The target was a DUF3558 domain-containing protein from Streptomycetaceae, possibly just one domain of the full protein. Its site was a patch of strands and surrounding loops, mixing hydrophobic and charged side chains, and the binder was a helical minibinder of 94 residues. All structures and binding changes described here came from a computational model, and none was observed experimentally.

Target sequence: MILFTQSGCATDSDDSAHAAPTKPALDVCALATEEEVGAVLGQPAKGRRDDSALPGRTQCTYVNAAAKGRIVFIALLPFEVNRQTKPGTLPVAGVGDVALYDEASIGGHLYVRKGSVNFAVNYAFDPLAPGIPAQPSSQIRDRLETLARAIVSRL

Starting binder: SNKYFEDSVKSKKEVIEVLKKFFKKREDLVEVLDEILEEDEDEDELMTAKEIEKYLYKILERFEKKGADPKNVKLFEDMLDSGLLEIILYRLNQ

Computed backbone of the complex, before any changes:
């Protein structure tokens, strides 16, 4: 069995034919600063590693008590982002090689591919929490695009 | 620490009850959720966040298998992709 784990740092070579990753495993919580994520929440944010049960998917989740019922997360995806990923997504220009936005009733998420890296940035809110103002979908999309561009700049 | 996602341990019943609140006007989904609880002899079984994630995807499969309205199934799937797990955990940790 060949594993693409953080062991890629042992070889650190881009010229491997088949067996080693082309670059070290990314730290999902280091892709963006807390200030950059806080701009999406409208409040300072603190991130926590919160990996998925899905193999190969890692996640950093950001919350703030003052932004009650609102969550942002960044995920590294084990699959390639392309136009067939999900029907009803909207193409987004100017973010990585491919970017697709999906509006949801509880927020929005932006899928991005840059080179061999596939990631998502998401904003979600609890629709049942009292006192949480609804945010327009276009503002959520714009904020997520800004965050995603910051992440792409580091890839 | 981020209490919303630390070692959260929640029962199947707690998760289903939150989902029923989110989808209270989508009777086809609520019917399937009620069936899931009626069939589950261990509804008080506690689940970690990762187990809850897997459970939510099993619920999605059940919605599809039972022929729930495709628009409602898509809404659930879109919510799964958009942080439904995290919102459930946030709410249950209040």
């Amino acid at each position: 069995m060949i594993l693409f784990t953080q062991s890629g740092c042992a070889t650190d070579s881009d010229d491997s034919a088949h067996a080693a990753p082309t670059k070290p495993a990314l730290d999902v919580c280091a892709l963006a600063t807390e200030e950059e994520v806080g701009a999406v929440l409208g409040q300072p944010a603190k991130g926590r590693r919160d990996d998925s049960a899905l193999p190969g998917r890692t996640q950093c989740t950001y919350v703030n008590a003052a932004a009650k019922g609102r969550i942002v997360f960044i995920a590294l995806l084990p699959f390639e982002v392309n136009r067939q990923t999900k029907p009803g997504t909207l193409p987004v220009a100017g973010v990585g090689d491919v970017a697709l936005y999906d509006e949801a009733s509880i927020g929005g998420h932006l899928y991005v591919r840059k080179g061999s890296v596939n990631f998502a940035v998401n904003y979600a809110f609890d629709p049942l929490a009292p006192g949480i103002p609804a945010q327009p979908s276009s503002q959520i999309r714009d904020r997520l695009e800004t965050l995603a561009r910051a992440i792409v700049s580091r890839l | 620490s981020n209490k919303y996602f630390e070692d959260s341990v929640k029962s199947k019943k707690e998760v289903i009850e939150v989902l029923k609140k989110f989808f209270k006007k989508r009777e086809d989904l609520v019917e399937v959720l009620d069936e899931i609880l009626e069939e589950d002899e261990d509804e008080d079984e506690l689940m970690t966040a990762k187990e809850i994630e897997k459970y939510l995807y099993k619920i999605l499969e059940r919605f599809e298998k039972k022929g729930a309205d495709p628009k409602n199934v898509k809404l659930f799937e879109d919510m799964l992709d958009s942080g439904l797990l995290e919102i459930i955990l946030y709410r249950l940790n209040q």

Each mutant was built on the best design so far, the parent sequence, and compared with it.

The first mutant combined K74->Q in helix 4 with E86->Q in helix 5. K74 grazed the target's K86 and P87, while E86 hydrogen-bonded to target Q59, lay against I71 and F73, and sat near the like-charged D50. The pair was predicted to strengthen binding and was kept. Q74 made no lasting contact, Q86 rested on I71, and binder S82 gained a backbone hydrogen bond to target N122, though a few contacts elsewhere disappeared. Removing the repulsion with D50 probably helped, but neither change was tested alone.

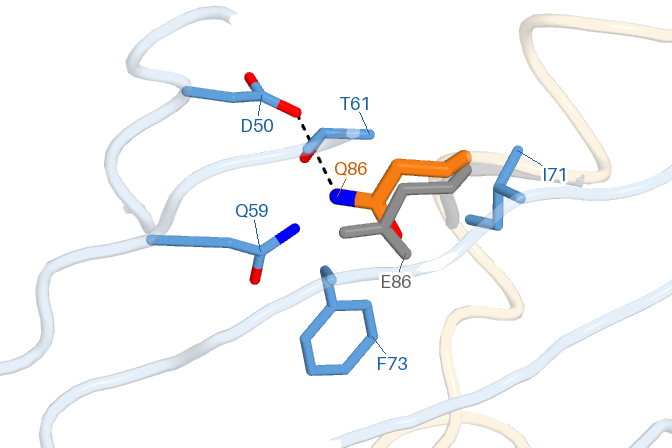
E86->Q beside target D50, Q59, T61, I71 and F73, with the old side chain gray, the new one orange and target residues blue. Throughout, dashed lines are the polar contacts of just the one model drawn; some don't hold up in repeat predictions, and the text doesn't count them.

K50->H, in helix 3, replaced a lysine lying against the target's loop residues D51 and A53. Predicted affinity was lower. The histidine touched target S52 and hydrogen-bonded to its backbone, while binder E53 lost its packing there. A flexible, positive side chain may have suited this acidic loop better.

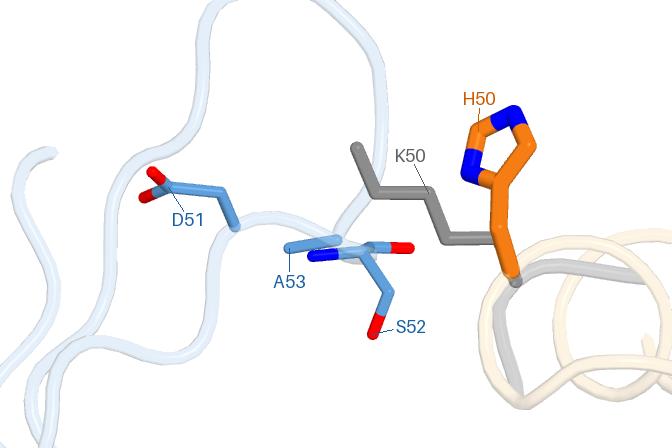
K50->H with target D51, S52 and A53.

Next came Q86->E with R91->Y, both in helix 5. Q86 rested on target I71, and R91 formed a salt bridge with D126 and leaned on L128. The mutant was expected to be a much weaker binder, and the model could not place it reliably. Restoring an acid near D50 and removing D126's partner could both have hurt.

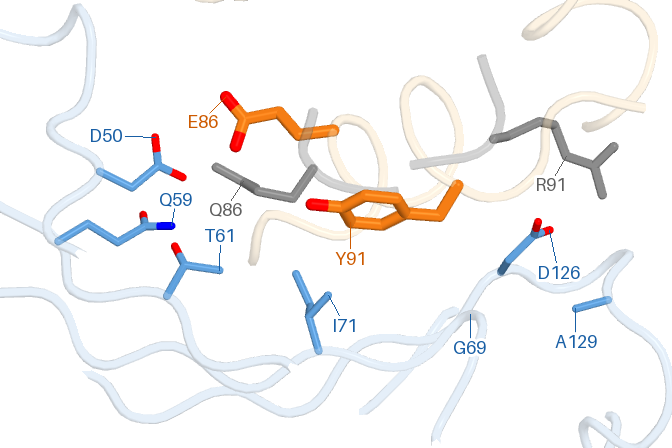
R91->Y and Q86->E laid onto the parent's pose, with target D50, Q59, T61, G69, I71, D126 and A129.

K50->I and E53->L altered helix 3, where K50 touched target D51 and A53, and E53 hydrogen-bonded to S52 and the backbone of A53. Predicted affinity fell sharply, with no trustworthy pose. Hydrophobic side chains cannot supply such hydrogen bonds and likely suited this polar loop poorly, though the blame could not be divided.

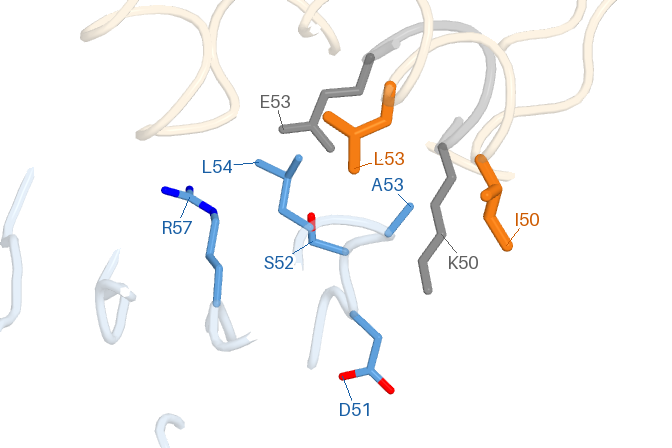
E53->L and K50->I with target D51, S52, A53, L54 and R57.

Q86->H changed only the glutamine lying on target I71. It was predicted to weaken binding greatly, and the binder's placement became uncertain. A rigid ring may have fitted badly where a flexible amide could adjust.

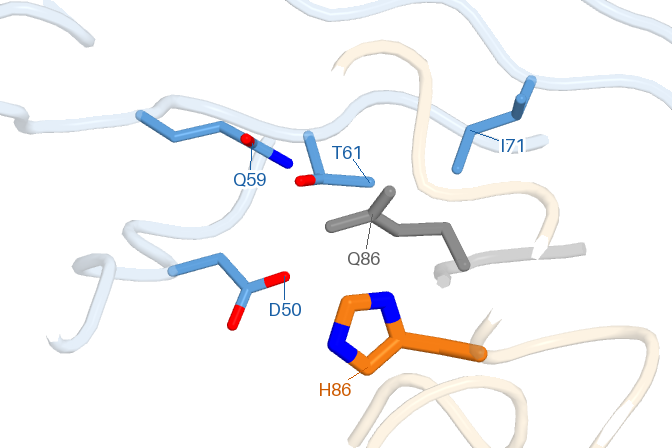
Q86->H with target D50, Q59, T61 and I71.

G83->V added a side chain in the loop between helices 4 and 5, where glycine brushed target I71, F73, I106, N122 and A124. This mutant scored far below the parent in the prediction and had no dependable pose. Valine may have crowded the strands or resisted a backbone turn that glycine adopts easily.

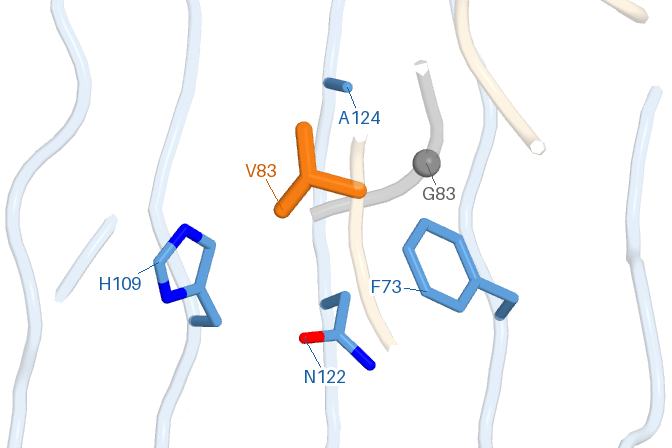
G83->V with target F73, H109, N122 and A124.

E6->L, in the binder's N-terminal loop, replaced a glutamate in only faint contact with target R48. Predicted affinity was much lower, and no convincing complex emerged. So light a contact hardly explained the loss, although attraction between opposite charges can act at a distance.

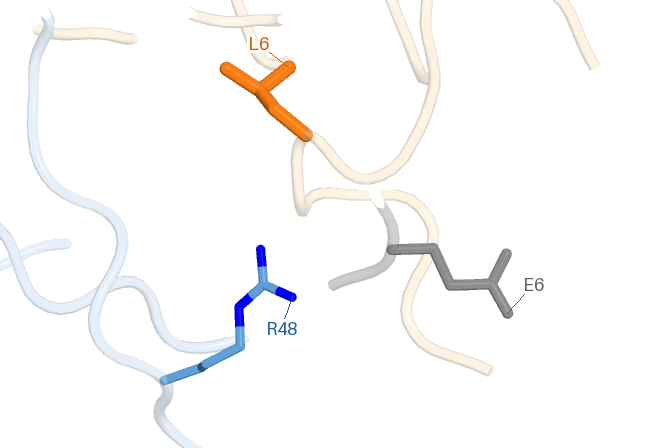
E6->L laid onto the parent's pose, with target R48.

Another mutant paired K54->Y in helix 3 with D78->E in helix 4. K54 lay against target A53, and D78 sat near the like-charged D102. It was expected to be a far weaker binder and could not be positioned with confidence. Glutamate retained the unfavorable charge and tyrosine added bulk by the loop, so either might have been responsible.

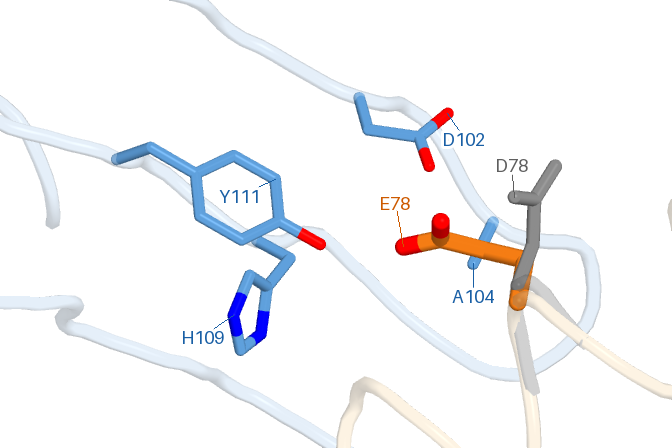
D78->E laid onto the parent's pose, with target D102, A104, H109 and Y111.

E6->R came with F22->I in helix 1. E6 skimmed target R48, and F22 covered P127 and L128. Together they were predicted to weaken binding greatly. Both new residues kept those contacts, and binder S82 even gained a hydrogen bond to target H109, so the contacts offered little explanation. Repulsion from R48 or the loss of the aromatic face was plausible.

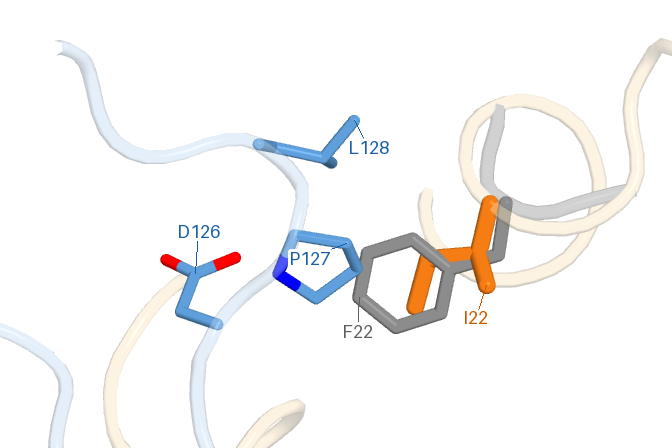
F22->I with target D126, P127 and L128.

Q86->Y placed an aromatic side chain where glutamine met target I71. Predicted affinity dropped a long way. Tyrosine hydrogen-bonded to target D50 and Q59 and pressed against T61 and I71, but binder K50 lost contact with A53 and binder Y90 lost its hydrogen bond to the G69 backbone. As with histidine, a ring seemed hard to accommodate, and its extra contacts may have come at the expense of the wider fit.

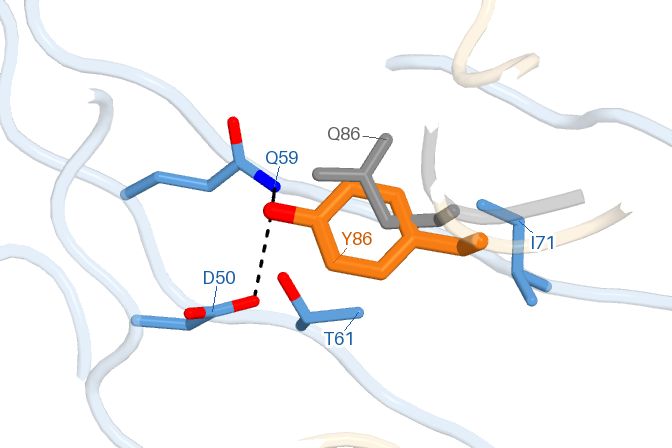
Q86->Y with target D50, Q59, T61 and I71.

A49->K changed a helix 3 alanine that had no consistent contact with the target. The mutant was expected to be a stronger binder and became the parent sequence. K49 formed a salt bridge with target D50, and binder R91 gained a hydrogen bond to the L128 backbone. The long lysine likely helped by reaching an acid that alanine could not.

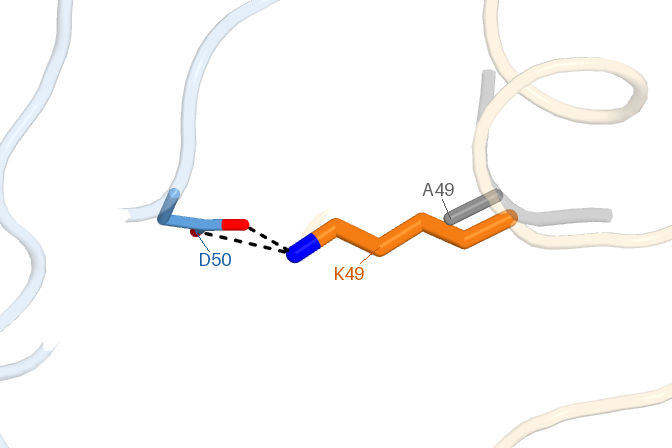
A49->K with target D50.

E6->L was then combined with R26->L, both at loop positions without a stable target contact in this parent. Predicted affinity was far lower, and the pose was unreliable. The contacts did not explain this, but E6->L alone had already done similar damage.

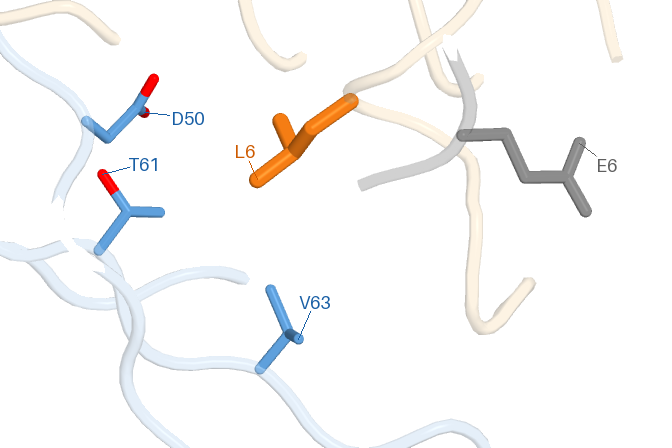
E6->L laid onto the parent's pose, with target D50, T61 and V63.

Y57->R in helix 3 was paired with G83->A. Y57 lay on target L54, while G83 lightly touched F73, I106, N122 and A124. The pair was predicted to weaken binding substantially. R57 still met L54, and binder A83 and I87 settled against F73 and I71 respectively. However, binder E53 and S82 lost their hydrogen bonds to S52 and N122, and K54 left A53. Given the valine result, even a methyl group at position 83 may have been too much, although Y57->R could also have contributed.

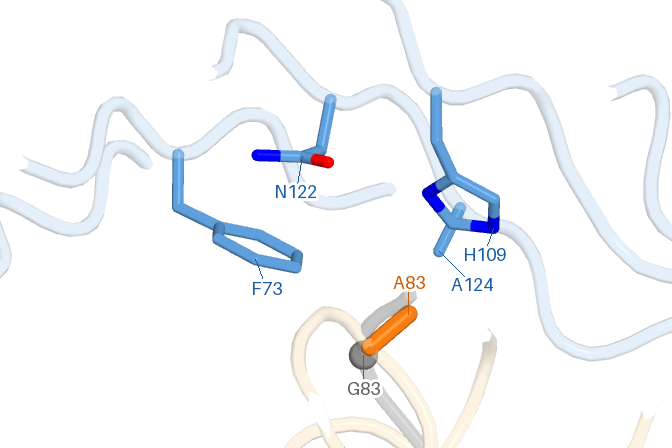
G83->A with target F73, H109, N122 and A124.

K3->F replaced a lysine in the N-terminal loop that made no persistent target contact. Predicted affinity was higher, and the change was carried forward. F3 lay across target K46, G47, R48 and V63. Binder E6 now formed a salt bridge with R48, F5 touched D50, and K49 hydrogen-bonded to the D51 backbone, while R91 lost its bond to the L128 backbone. Glycine leaves room on a strand, and the ring probably filled it between the long lysine and arginine side chains, anchoring the loop.

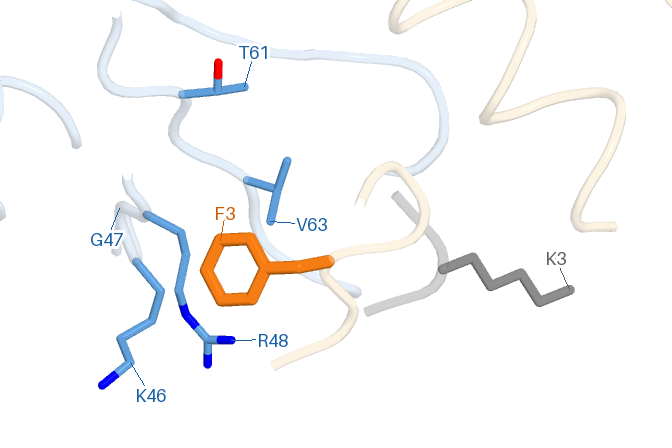
K3->F with target K46, G47, R48, T61 and V63, the old binder laid onto the new pose.

E6->L was tried on this parent, where the glutamate lay against target R48 and formed a salt bridge with it. The mutant was expected to be a much weaker binder and gave no reliable pose. Losing the charge pair was the likely cause, consistent with every replacement of this acid.

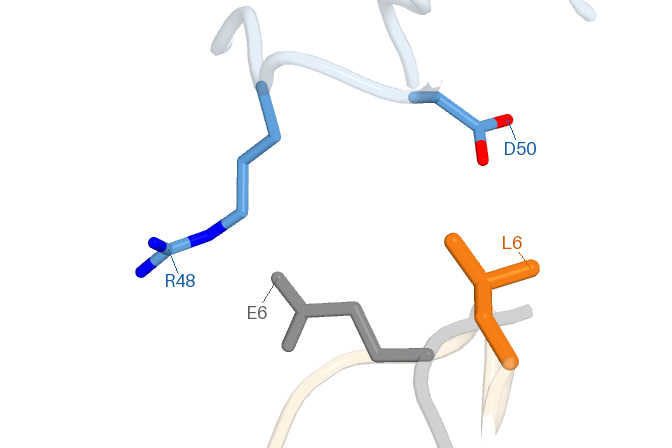
E6->L with target R48 and D50.

The best design therefore carried K3->F, A49->K, K74->Q and E86->Q. Its predicted affinity was far higher than the starting binder's, and its interface was modelled with confidence.

Final binder: SNFYFEDSVKSKKEVIEVLKKFFKKREDLVEVLDEILEEDEDEDELMTKKEIEKYLYKILERFEKKGADPKNVQLFEDMLDSGLLQIILYRLNQ

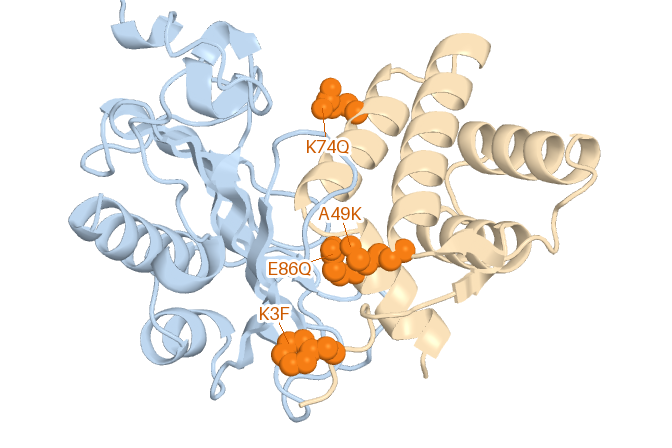
The whole final complex, with the target pale blue, the binder pale orange and side chains differing from the start as orange spheres.

For this target, the predictions favored an aromatic residue at binder position 3 over target G47 and V63, an acid at 6 facing R48, and lysines at 49 and 50 beside the acidic D50 and D51. They also favored a flexible, neutral glutamine at 86, which in the final model rested on I71 and hydrogen-bonded to D50, and glycine at 83 against the strands. Binder E53 at target S52, R91 at D126 and F22 on P127 and L128 looked worth keeping, though each was changed only alongside another residue. F5, M79, I87 and Y90 supplied further packing but went untested. The predictions argued against rings or an acid at 86, a side chain at 83, losing the negative charge at 6, and hydrophobic replacements facing the polar loop around target S52.